Scientist: The target is a MoaD family protein from Halanaerobiales.

Target sequence: MSVEVKFHSLFRINLKSRGHKYQIENEINVRELIDLLDSDYDDYFSKKLLDAGKISPGSIILLNGENVIHLDGLDTKIKDGDKVTLFPPSAGG

Starting nanobody: DVQLVESGGGLVQAGGSLRLSCAASGFTFSSGSMYWGRQAPGKGREWVSVINSDGSYTAYASSVKGRFTISRDNAKNTLYLQMNNLKPEDTALYYCAKMDLIEDDDGMIDLITYWGQGTQVTVSS

Structure prediction before any mutation:
């Protein structure tokens, strides 16, 4: 299964990358995708996106343009060809 | 025009409670997530809490979890923050906020945040 992960805002700037495409043998959810990213980036994504196992206020995770907090949150399933976009929390507006 | 007007701030002693309100207009309130943020003196603005469109998902900064409760009344276009067991470190200007996503022709997604003017909460020891 193929998933495109897009980095936005400070993720793009700090990682000097627009994102990654992943080839994954098993079906995964958003939580598992963050675990995969963490293995590649020294736990960077969970530290920025999560607080106590929940998506921190101010962090945005989009699945095909839809904020996952309107879906199943971190349990939202990812399908072949999906795009996941990550925004870190920003300090104020 | 998006308008967010906070109220309910004030001076309260440590251990006390306040309920903040945010009156929203100029957009479809019931369709999107709403946020509370705060800015303490001499510090950057921080996110406090989020609630999704129907209230089924809420999340809190760890510093306020268990003490603050976010809620919304979509019929009244109003967002609430119930703050209990207030501490001096909760002293801040409190803002409600809304975020919009804008996609350009290149597939880039920009995040635009709309802030209210804020309501001051001061917690005395």

Colleague: Every structure and binding outcome here is a computed prediction, not a measurement.

Scientist: Numbering sequentially along each chain, what happens on swapping the binder's serine 53 to glutamine? In CDR2, the serine only grazes the target's His70.

Colleague: Predicted affinity increases, and this variant becomes the template for further swaps. Gln53 rests against His70, and the backbone of binder Ser33 gains a hydrogen bond to the same histidine. The longer side chain probably closes a gap that serine leaves open.

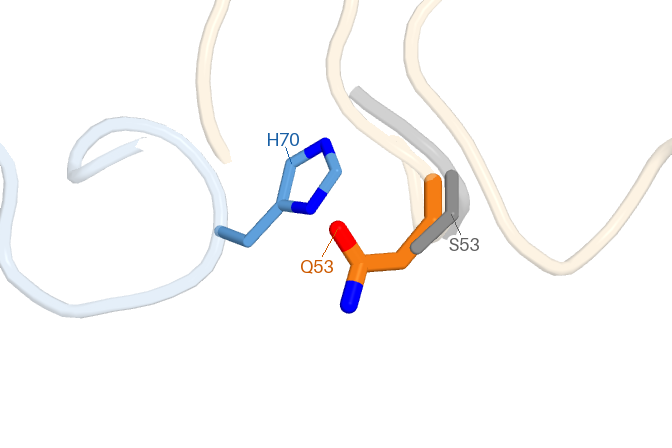
Serine 53 to glutamine beside target His70, with the old side chain gray, the new one orange and target residues blue. Only one of the repeated predictions is pictured each time, with dashes for its possible hydrogen bonds; only those that persist from model to model count as bonds in the text.

Scientist: What about tyrosine 35 to histidine, in CDR1? The tyrosine lightly brushes the target's Gly58, Ile60 and Asn67.

Colleague: Predicted affinity decreases. His35 keeps only the faint contact with Gly58, and binder Ser33 loses a hydrogen bond to target His70. The larger ring may help support the surrounding interface, so Tyr35 stays.

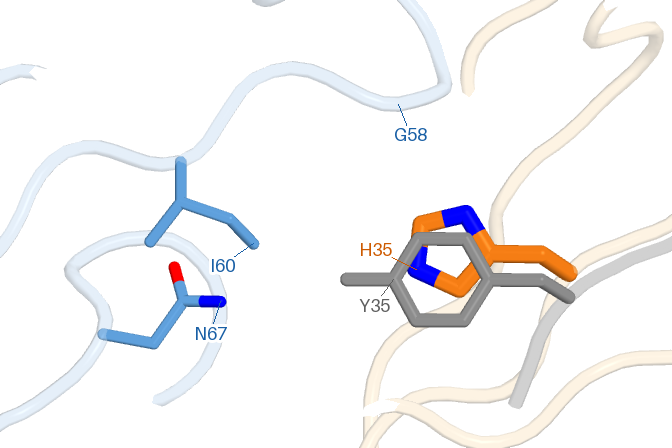
Tyrosine 35 to histidine, with target Gly58, Ile60 and Asn67.

Scientist: Suppose glutamine 53 to aspartate comes with tyrosine 57 to lysine. Gln53 meets target His70, while Tyr57, also in CDR2, lies against target Lys54 and Ile69 and hydrogen-bonds to the backbone of Ile55.

Colleague: That pair decreases predicted affinity sharply. The binder cannot be placed reliably, so there are no new contacts to interpret, and neither swap can be singled out.

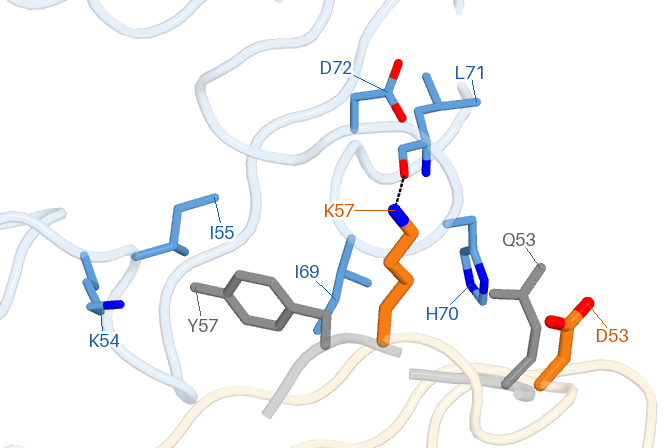
Glutamine 53 to aspartate and tyrosine 57 to lysine, near target Lys54, Ile55, Ile69 and His70.

Scientist: In CDR3, Met108 leans on the target's His8. How does methionine 108 to aspartate fare?

Colleague: It increases predicted affinity and joins Gln53 in the template. Asp108 forms salt bridges with target Lys6 and Arg18, although binder Ile109 loses contact with target Phe87. A carboxylate seems to suit this positively charged patch better than a nonpolar chain.

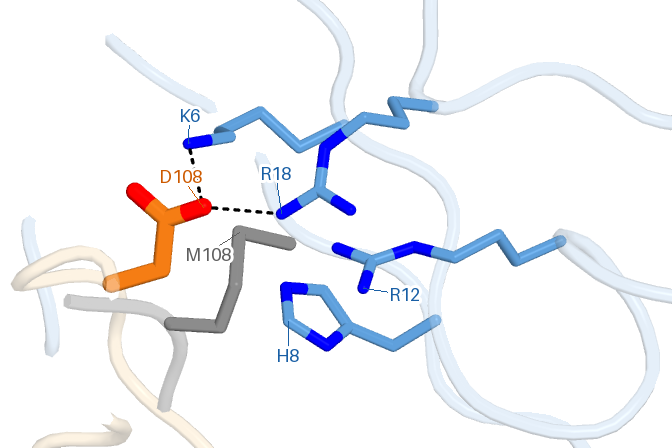
Methionine 108 to aspartate, with target Lys6, His8, Arg12 and Arg18.

Scientist: And valine 50 to leucine? That CDR2 valine sits against Pro57 in a target loop.

Colleague: There is a large decrease in predicted affinity. Leu50 still meets Pro57, so the contacts alone don't explain it. Perhaps the space is too tight for a longer side chain.

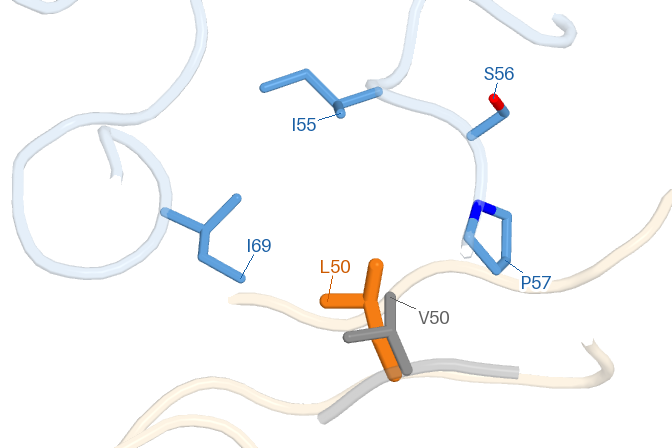
Valine 50 to leucine, with target Ile55, Ser56, Pro57 and Ile69.

Scientist: Nearby, binder Asn52 touches target Ile69 and hydrogen-bonds to its backbone. What does asparagine 52 to isoleucine do?

Colleague: Predicted affinity decreases. Ile52 contacts target Ile69 and His70, but its hydrocarbon side chain cannot supply that hydrogen bond. Binder Ser33 and Gln53 also lose contacts with His70, and binder Tyr57 parts from target Lys54. The asparagine likely helps hold its neighbours in register.

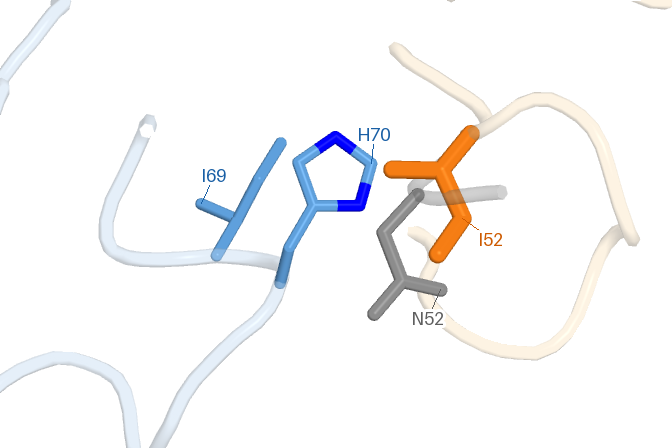
Asparagine 52 to isoleucine, with target Ile69 and His70.

Scientist: Take isoleucine 109 to asparagine, in CDR3. In the template, the isoleucine's backbone hydrogen-bonds to target His8.

Colleague: Predicted affinity is essentially unchanged, and the template keeps isoleucine. Asn109 retains the bond and touches target Leu62. Binder Asp108 gains a salt bridge to target Lys83, while binder Trp47 loses contact with target Ala91. A bond made through the backbone can survive a change of side chain, which may explain the tolerance.

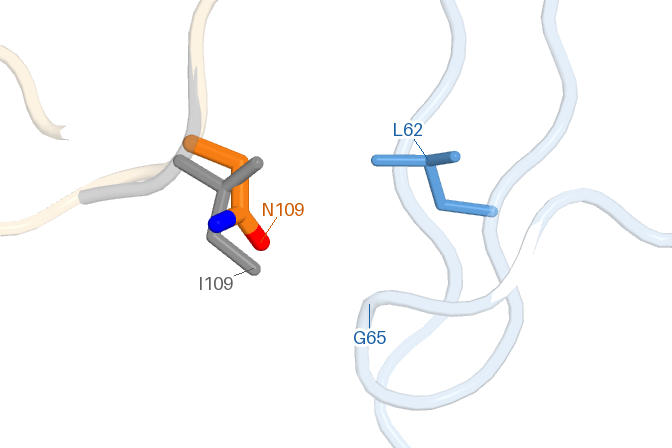
Isoleucine 109 to asparagine, with target Leu62 and Gly65.

Scientist: How about methionine 99 to isoleucine together with isoleucine 109 to tyrosine? Met99, also in CDR3, contacts target Gly58 and Ile60, and Ile109 has that backbone bond.

Colleague: Together they increase predicted affinity, and both enter the template. Ile99 keeps the Ile60 contact, while Tyr109 keeps the backbone bond and lies across target Leu62 and Gly65. The backbone of binder Gly107 now bonds to target Lys83, and binder Trp115 reaches target Gly92, though contacts with target Ala91 and Arg18 go. The broad ring may cover this surface better, but the gain belongs to the pair.

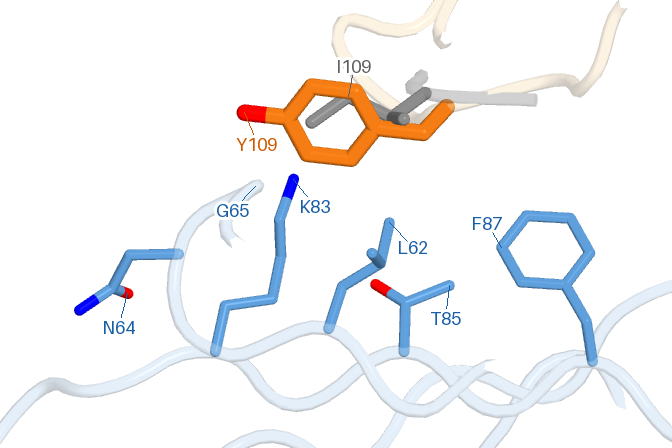
Isoleucine 109 to tyrosine, near target Leu62, Gly65, Lys83 and Phe87.

Scientist: Back in CDR1, what follows from tyrosine 35 to glycine, given the ring's glancing contacts with target Gly58, Ile60 and Asn67?

Colleague: Predicted affinity decreases steeply. Gly35 makes no lasting contact, and binder Ala59, Ile99 and Trp115 come away from the target, while framework Arg45 and Trp47 pick up target Ala91. Taken with the histidine variant, this suggests that tyrosine's bulk shapes the binding face despite its light contacts.

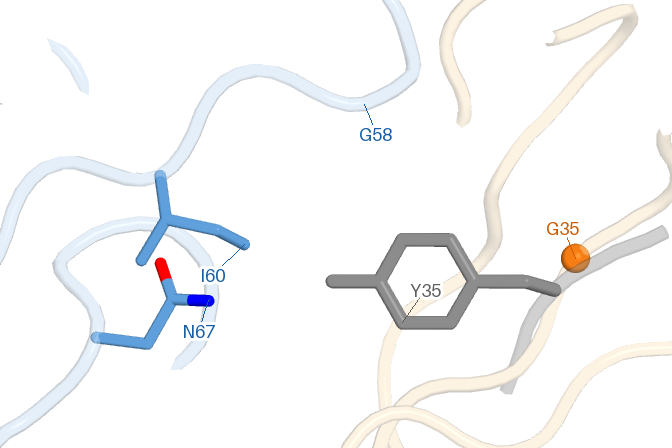
Tyrosine 35 to glycine, with target Gly58, Ile60 and Asn67.

Scientist: Consider glutamine 53 to aspartate with tyrosine 57 to leucine. Gln53 still meets target His70, and Tyr57 target Lys54, Ile55 and Ile69.

Colleague: The decrease in predicted affinity is large. Asp53 touches His70 and hydrogen-bonds to it, but Leu57 keeps only Ile69, and binder Thr58 loses its backbone bond to target Lys54. Losing tyrosine's reach and hydroxyl is a plausible cause, though the aspartate may contribute.

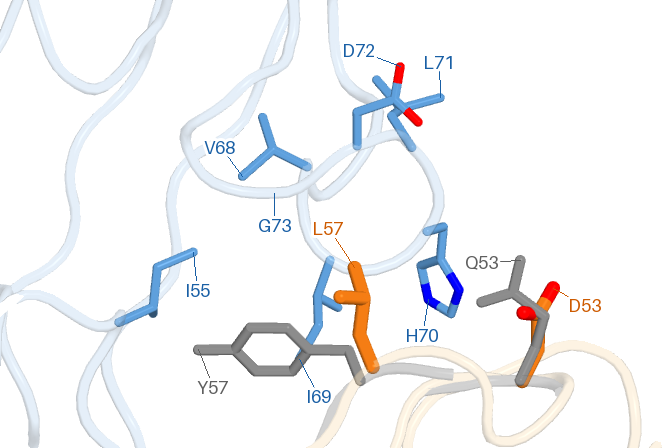
Glutamine 53 to aspartate and tyrosine 57 to leucine, near target Ile55, Ile69 and His70.

Scientist: What of asparagine 52 to tyrosine plus tyrosine 109 to asparagine? Asn52 holds target Ile69, and Tyr109 engages target His8, Leu62 and Gly65.

Colleague: Predicted affinity decreases greatly. Tyr52 rests on target His70 without the bond to Ile69, and Asn109 gives up Gly65. Binder Gln53, Gly107 and Asp108 lose their links to target His70, Lys83 and Arg12, respectively. Both loops appear disturbed, so either swap could be responsible.

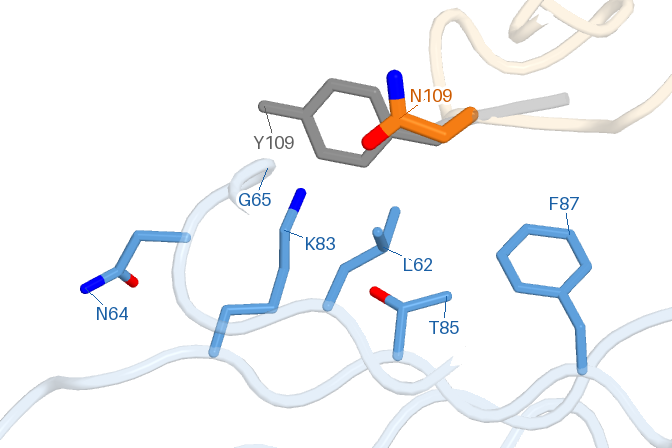
Tyrosine 109 to asparagine, near target Leu62, Gly65, Lys83 and Phe87.

Scientist: And tyrosine 57 to glycine on its own? That is the ring spanning target Lys54, Ile55 and Ile69.

Colleague: This swap strongly decreases predicted affinity. Gly57 hardly reaches Ile69, the Ile55 bond is gone, and binder Thr58 loses its bond to Lys54. New hydrogen bonds elsewhere, to target His70 and Asp51, do not compensate. With the swap isolated, Tyr57 looks like an anchor for CDR2.

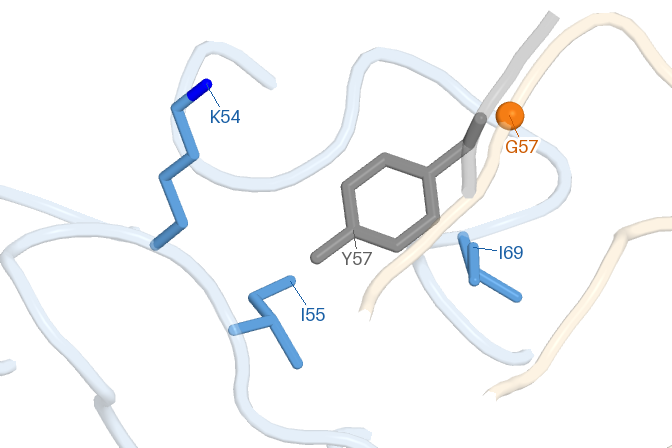
Tyrosine 57 to glycine, with target Lys54, Ile55 and Ile69.

Scientist: Binder Val50 sits on target Pro57, and binder Ile99 on target Ile60. What happens with valine 50 to glycine and isoleucine 99 to methionine?

Colleague: Predicted affinity decreases by a wide margin. Gly50 only skims Pro57, while Met99 contacts target Gly58 and Ile60 as it does in earlier templates. A cavity beside the proline is the likelier cause, although this variant doesn't separate the swaps.

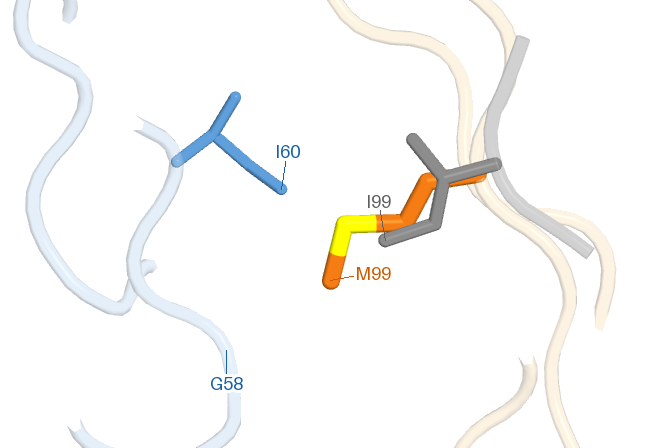
Isoleucine 99 to methionine, with target Gly58 and Ile60.

Scientist: What about aspartate 106 to tyrosine? This CDR3 aspartate has no consistent partner on the target.

Colleague: Predicted affinity holds about level, and the template stays as it is. Tyr106 finds no steady partner either, so the position probably contributes little to the interface.

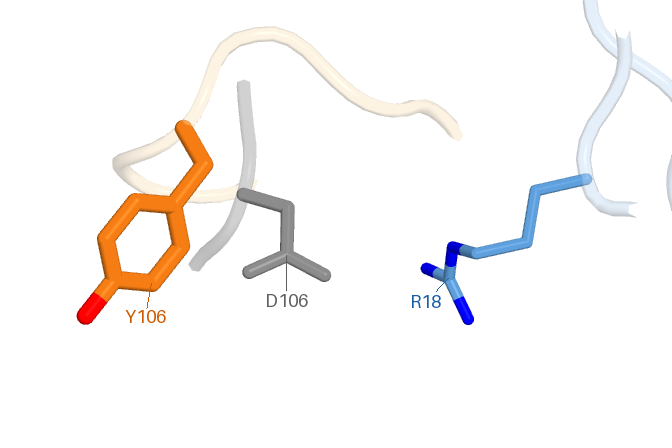
Aspartate 106 to tyrosine, with target Arg18.

Scientist: How does alanine 59 to lysine do alongside aspartate 108 to serine? Ala59, in CDR2, touches target Pro57, and in this template Asp108 pairs with target Arg12.

Colleague: They bring a large decrease in predicted affinity. Lys59 makes a salt bridge and a hydrogen bond with target Asp51 and touches target Lys54, Ser56 and Pro57, but binder Tyr57 and Thr58 lose their hold on Lys54. Ser108 forfeits the salt bridge and just brushes target His8. Crowding in CDR2, the missing negative charge, or both may outweigh the added contacts.

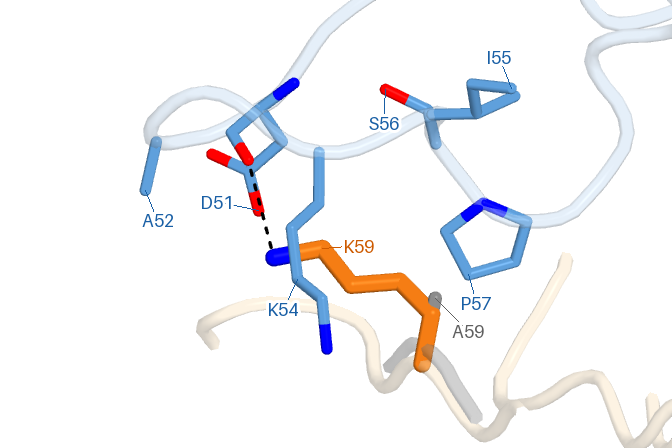
Alanine 59 to lysine, near target Asp51, Lys54, Ser56 and Pro57.

Scientist: And tyrosine 109 to arginine? The tyrosine covers target Leu62 and Gly65, with its backbone bonded to target His8.

Colleague: Predicted affinity decreases. Arg109 keeps only the backbone bond. Binder Gly107 and Trp115 lose target Lys83 and Gly92, although binder Asp106 gains a salt bridge to target Arg18. A flexible, positive side chain is probably a poor match for a partly nonpolar surface with basic residues nearby.

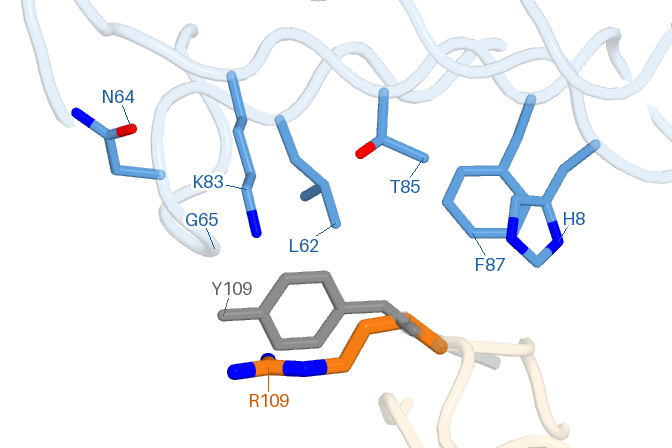
Tyrosine 109 to arginine, near target His8, Leu62, Gly65 and Lys83.

Scientist: Which variant ranks highest overall?

Colleague: The template carrying serine 53 to glutamine, methionine 99 to isoleucine, methionine 108 to aspartate and isoleucine 109 to tyrosine. Its predicted affinity is far above the start's, with moderate confidence in the modelled interface.

Its sequence: DVQLVESGGGLVQAGGSLRLSCAASGFTFSSGSMYWGRQAPGKGREWVSVINQDGSYTAYASSVKGRFTISRDNAKNTLYLQMNNLKPEDTALYYCAKIDLIEDDDGDYDLITYWGQGTQVTVSS

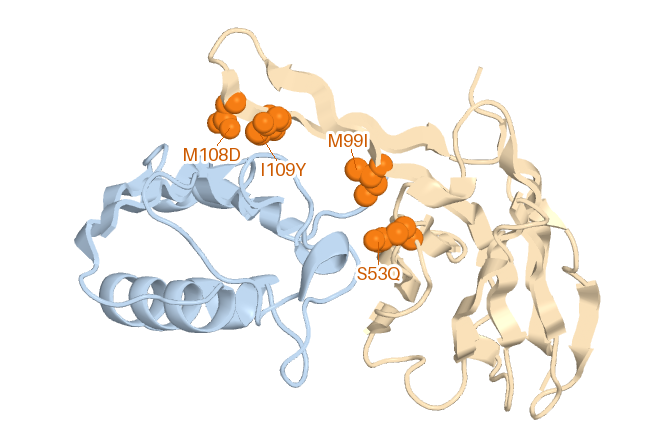
The whole final complex, with the target pale blue, the binder pale orange and side chains that differ from the start as orange spheres.

Scientist: So what does this target want from a binder?

Colleague: The predictions favor a closely fitted CDR2. Tyr57 spans target Lys54 and Ile69, Asn52 bonds to the backbone of that isoleucine, and Gln53 has the length to reach target His70. Against target Pro57 they favor compact nonpolar side chains, Val50 and probably Ala59, with framework Trp47 alongside. In CDR1, Ser33 bonds to target His70, and bulky Tyr35 appears to give support.

In CDR3, they favor a negative charge at 108, facing the target's basic patch, and Ile99 together with Tyr109 over target Ile60 and Leu62. Binder Leu101 and Leu111 add to that nonpolar cover, though no variant tests them.

They argue against shrinking the binder's Tyr35 or Tyr57, resizing Val50, giving up the hydrogen bond from Asn52, or putting arginine at 109. Aspartate at 53 and lysine at 59 also warrant caution, though each appears only alongside another swap.